# Substitutions in a minibinder against a Phycisphaerae protein-tyrosine-phosphatase

Target sequence: MAKTSVLFVCMGNICRSPAAESFFRKEVELAGLSTSFDIDSAGTGGWHKGAPPDSRMQEAAEKQGLYISGSARQVCKADFDHFDWIFCMDDDNYANLMSMGANPKSTFKLLPFTGHDSIEDVPDPYYGGEEGFNFVVRLIHEASKKLLNKLT

Starting sequence of the 94-residue binder: ESVEELFERILRRFRRFMLELFEYLSEEDQERMMRRFREVVASRDEKAFYSFMKLLEMALAFIIKYDLSDEILDRLYEFYEELERLFQRWRREQ

Folding the sequences together gives this model.
């Protein structure tokens, strides 16, 4: 049975993209579609390789009853051949993926793809304050629910 | 030595590295990097660290695009490590 493969990409793969991966995986599980999807995340950079999700991001998710798991990795060329859908978080992610050779027909920013009409980018909370993590967790969770509807 | 002084020193060293990269890049890609560099120079506090990290990400994407050497890649990762250590120090001092 053919699976739909989905990759989430941000800069470091410790905040936004592992959250998107984890939240989307949970939505797929709740819908009974686990055998229909292959879900992963990666970063445009490799400097956090092997790192778990950022503890501030995990704390923000847990306060909202959500879970984030993963081990950071850098996106590679094989990802561009393997994944049917690549969802990145902001314009910088998109530009860098294009420079790395990603296919524009399968690469999209998450929020515009899911029909969010007032915000186009998921902001990077890593360099900001605590409020940024809470906002980003809620934003990605909302997008993950919409994404499942768009892909089914 | 203050966080600001260290940041400026890292940035000056990165500027020299960036100009070395320009030898390999198209004029368009050079202009994109220079624009990002100017944004770093104009930034303060956490925005400066964020902007500089985005500049390092752009450099990484170009190293991959132009298939540059592992030596160049290793030099870029040294900037990542320095900037991250400085950011963590900056956070503690706030």
């Amino acid at each position: 049975m053919a699976k739909t493969s989905v990759l989430f990409v941000c800069m470091g793969n410790i905040c936004r993209s592992p959250a998107a991966e984890s939240f989307f995986r949970k939505e797929v599980e709740l819908a009974g579609l686990s055998t229909s999807f292959d879900i992963d995340s990666a970063g445009t950079g490799g400097w956090h390789k092997g790192a778990p999700p950022d503890s501030r991001m995990q704390e923000a998710a847990e306060k909202q009853g959500l879970y984030i798991s993963g081990s950071a990795r850098q996106v590679c060329k094989a990802d561009f051949d393997h994944f049917d859908w690549i969802f990145c978080m902001d314009d910088d992610n998109y530009a860098n993926l294009m420079s790395m050779g990603a296919n524009p027909k399968s690469t999209f920013k998450l929020l515009p793809f899911t029909g969010h009409d007032s915000i186009e980018d998921v902001p990077d909370p890593y360099y900001g304050g605590e409020e940024g993590f809470n906002f980003v967790v809620r934003l990605i969770h909302e997008a993950s629910k919409k994404l499942l509807n768009k892909l089914t | 030595e203050s966080v600001e002084e260290l940041f400026e020193r890292i940035l000056r060293r990165f500027r020299r590295f960036m100009l070395e990269l320009f030898e390999y890049l198209s004029e368009e890609d050079q202009e994109r990097m220079m624009r990002r560099f100017r944004e770093v120079v104009a930034s303060r506090d956490e925005k400066a660290f964020y902007s500089f990290m985005k500049l390092l990400e752009m450099a990484l994407a170009f190293i991959i695009k132009y298939d540059l050497s592992d030596e160049i890649l290793d030099r870029l990762y040294e900037f990542y490590e320095e900037l991250e250590r400085l950011f963590q120090r900056w956070r503690r001092e706030q």

The site on the phosphatase combines loop residues, including Met11, Thr44, Trp47, Tyr126 and Tyr127, with helical residues such as Asp92, Asn96, Ser99 and Met100. The binder meets it mainly through helices 3 and 4. All structures and binding effects described here are computed, not measured. Each candidate is built from and compared with the template, the best design so far.

## Y80H

For Y80H, in helix 4, the model expects binding to rise. Histidine packs against target Trp47 as tyrosine did, and new hydrogen bonds link binder Glu57 to target Asn96 and binder Tyr77 to the target's Gly46 backbone. The smaller ring may let both helices settle more closely. This candidate becomes the template.

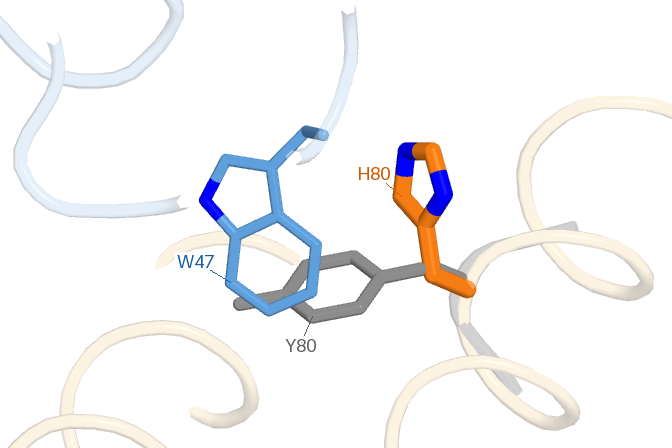
Y80H beside target Trp47, with the old side chain gray, the new one orange and target residues blue. Dashes in these pictures mark polar contacts in a single prediction; some don't hold up in repeat predictions, and the text doesn't count them.

## H80K and F87L

The H80K/F87L variant is predicted to bind far worse. These helix 4 substitutions remove rings that rested against target Trp47 and the Tyr126/Tyr127 pair, respectively. The candidate cannot be placed reliably on the target, so its contacts are unknown, and neither substitution can be singled out.

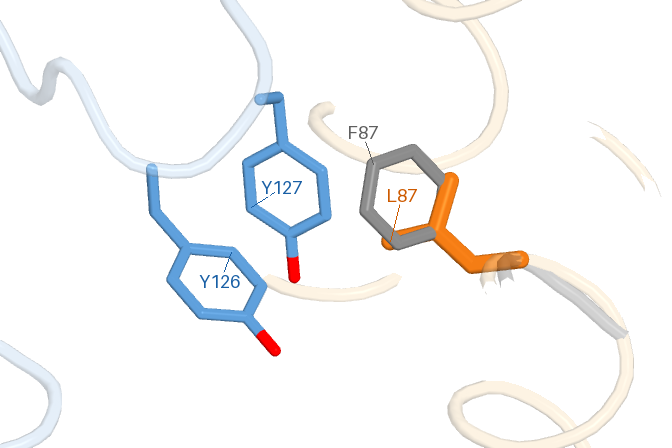
F87L near target Tyr126 and Tyr127, with the variant overlaid on the template's pose.

## F62L and F87M

Predicted binding under F62L and F87M is severely impaired. Leu62 in helix 3 only grazes target Ser99, where phenylalanine packed. Met87 brushes target Tyr126 and gives up Tyr127, while binder Met53 loses target Met11 and Trp47. Both candidates lacking Phe87 fare badly, suggesting that its ring matters, although each carries a second change.

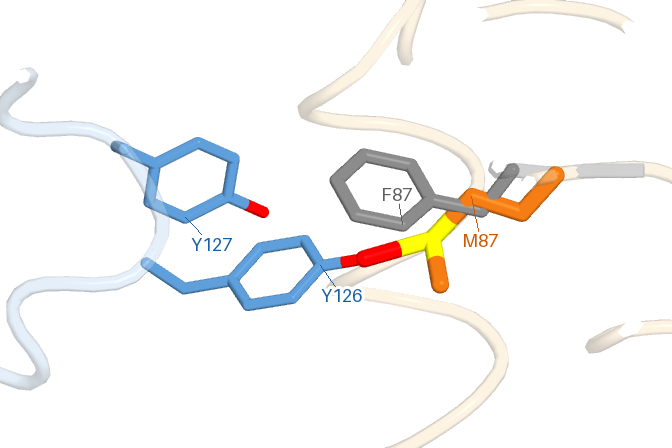
F87M with target Tyr126 and Tyr127.

## E84D

Following E84D, the binder is expected to hold the target less tightly. This helix 4 residue keeps its hydrogen bond to target Tyr126 but no longer packs against it. Glutamate's extra methylene probably supplies contact that the shorter aspartate cannot.

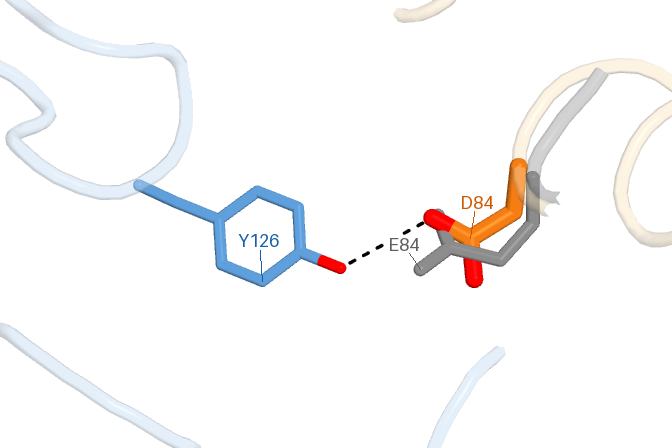
E84D next to target Tyr126.

## Y50E and L60A

Once Y50E and L60A are made in helix 3, the modelled interaction is strengthened. Glu50 retains target Tyr127 but leaves Asp124. Ala60 only skims target Gly45 and Trp47, against which leucine packed. Meanwhile, binder Glu57 gains a hydrogen bond to target Asn93, and binder Glu46 and Lys54 gain packing on target Tyr127 and Asp92. Reduced bulk may let the helix seat better, though the two effects are not separated. Both substitutions enter the template.

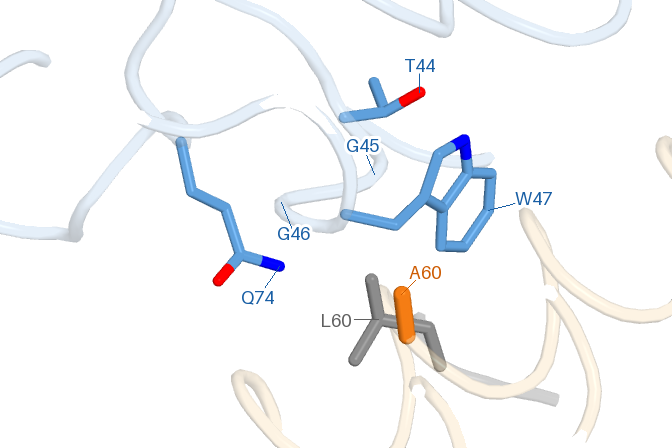
L60A beside target Thr44, Gly45, Gly46, Trp47 and Gln74.

## K65Q and E84N

For K65Q with E84N, the model expects binding to fall. Gln65 in helix 3 keeps lysine's contacts with target Lys77 and Ser99 and adds a hydrogen bond to the Ser99 backbone. Asn84, like aspartate, hydrogen-bonds to target Tyr126 without packing on it. This fits a need for length at position 84, although K65Q may also contribute.

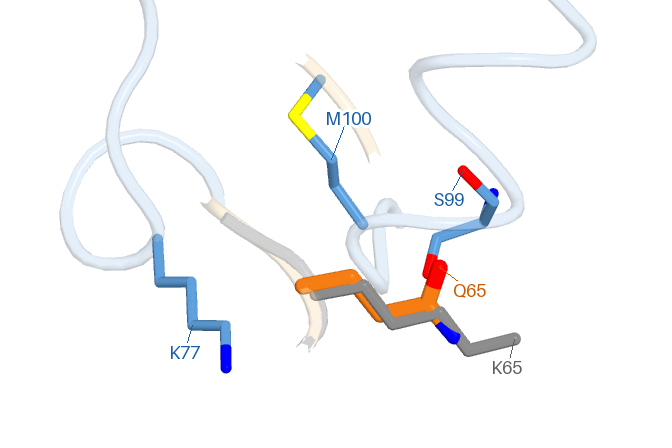
K65Q with target Lys77, Ser99 and Met100.

## Y77K

The Y77K variant binds worse in the prediction. In helix 4, tyrosine packs on target Gly46 and Trp47 and hydrogen-bonds to the Gly46 backbone and Gln74. Lysine makes only marginal contact, probably because a flexible, charged chain cannot replace a flat ring with a well-placed hydroxyl.

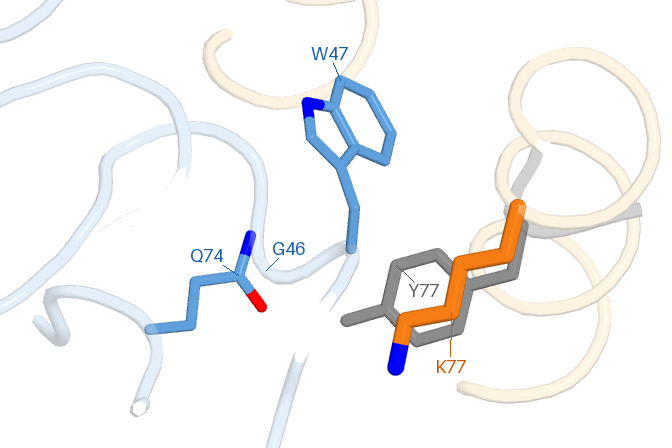
Y77K near target Gly46, Trp47 and Gln74.

## E57N and R91Q

Computed binding under E57N and R91Q is greatly impaired. Glu57 in helix 3 hydrogen-bonds to target Thr44, Asn93 and Asn96. The shorter Asn57 keeps Thr44 and picks up the Gly45 backbone but loses both asparagines. Gln91 in helix 4 removes a positive charge near target Arg56 and forms no lasting contact. The broken network at position 57 is the likelier cause, though this pair cannot establish that.

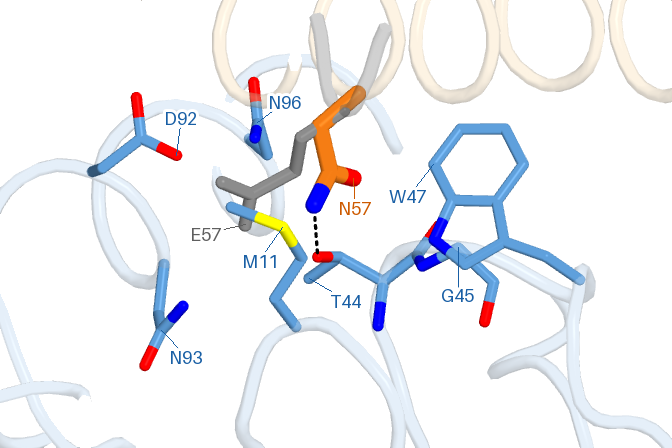
E57N among target Met11, Thr44, Gly45, Trp47, Asp92, Asn93 and Asn96.

## E46D

Following E46D, the binder is predicted to bind about as tightly as the template. Shortening this helix 3 side chain removes its packing on target Tyr127, so that contact apparently contributes little. The template keeps Glu46.

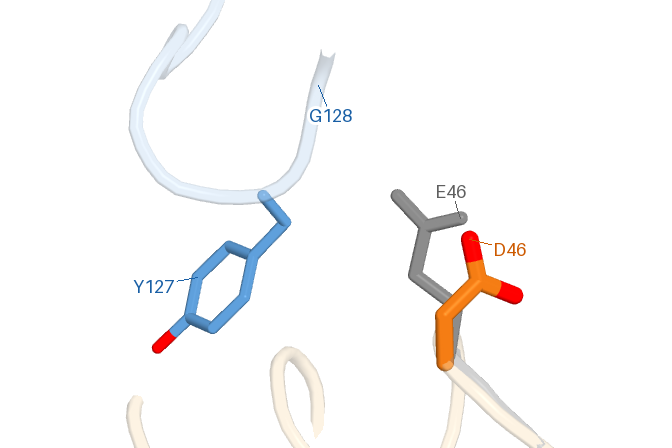
E46D near target Tyr127 and Gly128.

## M53F

Once M53F is made, the predicted interaction is undermined. Methionine in helix 3 touches target Met11, Trp47 and Tyr127 together, whereas phenylalanine loses Trp47. A flexible chain seems to fit among these three residues better than a rigid ring does.

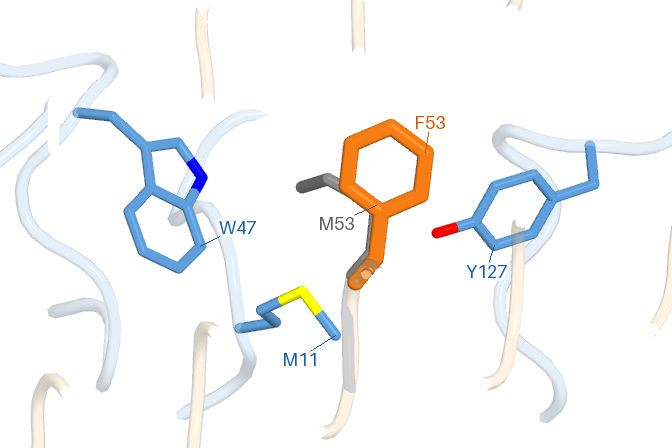
M53F with target Met11, Trp47 and Tyr127.

## K54N

For K54N, in helix 3, the model expects binding to fall sharply. Lysine's salt bridge and packing with target Asp92 give way to a hydrogen bond, and binder Glu57 loses its bond to target Asn93. The acidic Asp92 appears to need a long, positively charged partner.

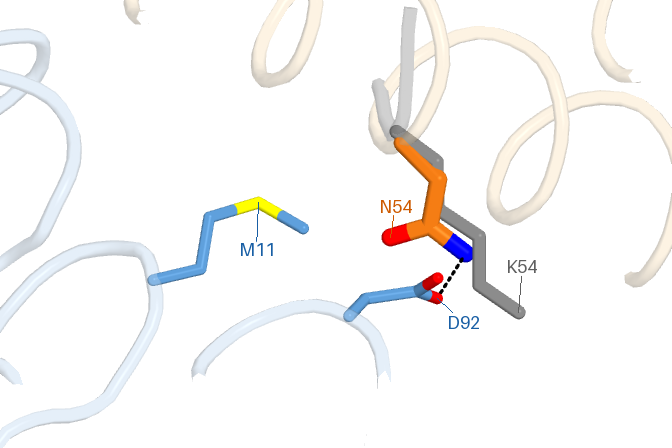
K54N near target Met11 and Asp92.

## E57F

The E57F variant is predicted to bind far worse. Phenylalanine packs against target Met11, Gly12, Thr44, Gly45 and Trp47, but it forms none of glutamate's hydrogen bonds, and binder Met53 loses target Met11 and Trp47. Added nonpolar contact does not seem to compensate for leaving the polar partners unpaired.

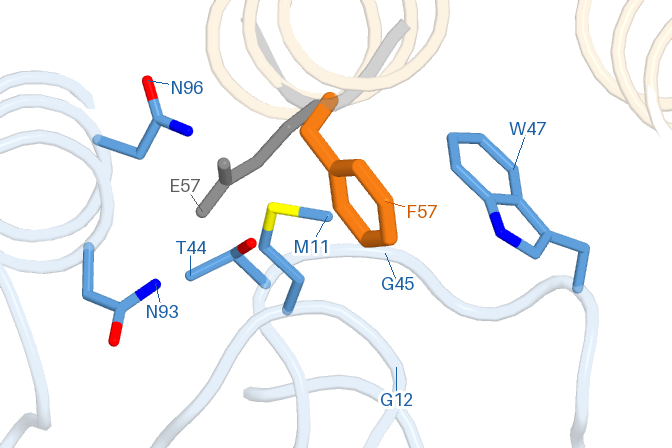
E57F among target Met11, Gly12, Thr44, Gly45, Trp47, Asn93 and Asn96.

## L56M

Modelled binding under L56M is essentially preserved. Both side chains pack against target Trp47 from helix 3, suggesting that either medium-sized hydrophobic residue serves. The template keeps Leu56.

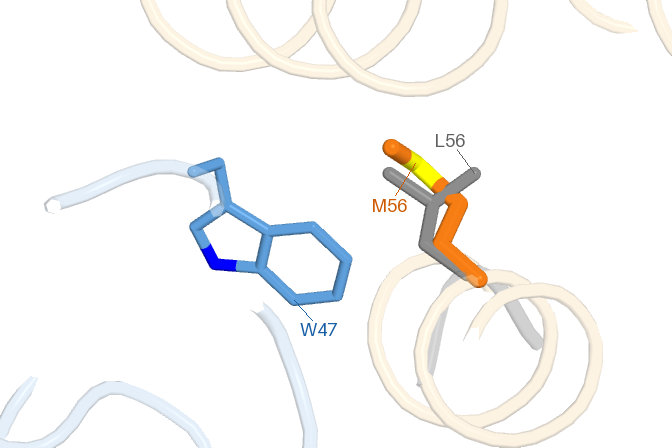
L56M beside target Trp47.

## E46Q and I64M

Following E46Q and I64M, both in helix 3, the binder is expected to grip the target more tightly. Gln46 still packs on target Tyr127 and adds a hydrogen bond to its backbone, plausibly through the amide donor that glutamate lacks. The longer Met64 trades target Gln74 for Val75 and Cys76 while retaining Lys77 and Met100. The gain comes despite binder Asp67 losing its salt bridge to target Lys77. Either substitution could be responsible, and both are carried forward.

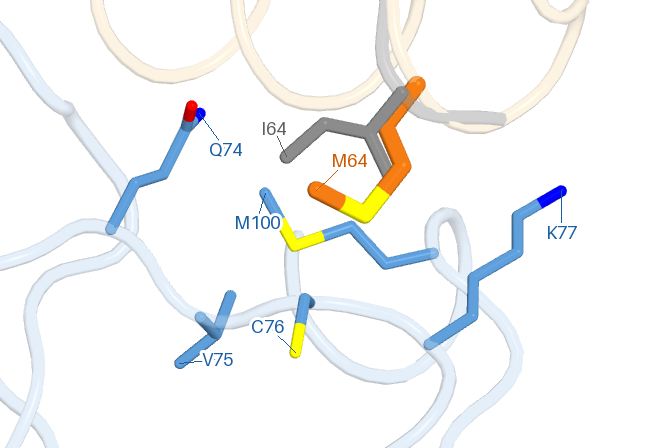
I64M with target Gln74, Val75, Cys76, Lys77 and Met100.

## R91Q

Once R91Q is made alone, the predicted interaction stays about as strong as the template's. Glutamine removes the like-charge pairing with target Arg56 but finds no steady partner, so any repulsion is probably minor. This also points to E57N as the cause of the earlier paired loss. Arg91 is retained.

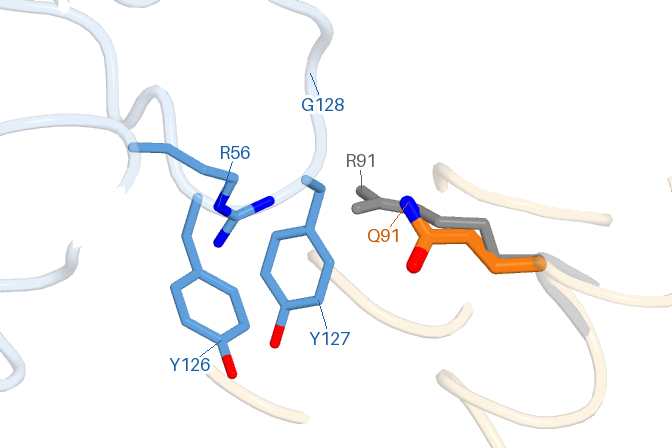
R91Q near target Arg56, Tyr126, Tyr127 and Gly128.

## The resulting design

The best design carries E46Q, Y50E, L60A, I64M and Y80H. Its interface is modelled with confidence, and it is predicted to bind far better than the starting design.

Final sequence: ESVEELFERILRRFRRFMLELFEYLSEEDQERMMRRFREVVASRDQKAFESFMKLLEMAAAFIMKYDLSDEILDRLYEFHEELERLFQRWRREQ

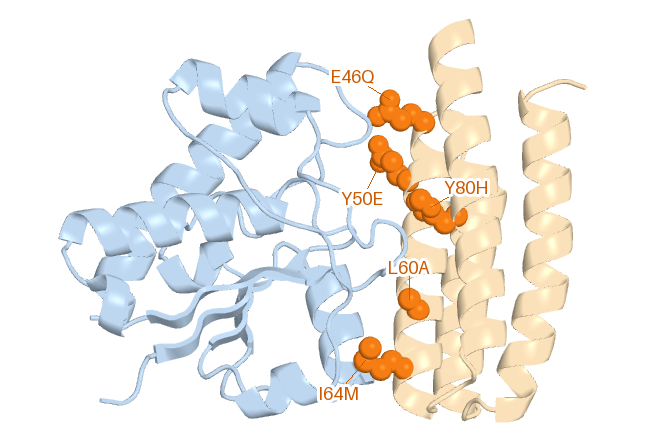
The final complex, with the target pale blue, the binder pale orange and side chains that differ from the start as orange spheres.

## What this target wants from a binder

The predictions favor a polar, charged core on helix 3. Binder Glu57 hydrogen-bonds to target Thr44, Asn93 and Asn96, and binder Lys54 forms a salt bridge with target Asp92. Around target Trp47, they favor flexible methionine at binder position 53, leucine or methionine at 56, tyrosine at 77 and histidine at 80. Target Tyr126 and Tyr127 are best met by the long glutamate at binder position 84 and, less certainly, phenylalanine at 87.

Glu50 with Ala60, and Gln46 with Met64, are favored in the binder as pairs, their individual contributions unresolved. Position 91 accepts arginine or glutamine. The predictions argue against shortening positions 54, 57 or 84, placing phenylalanine at 53 or 57, and removing the rings at 77 and probably 87.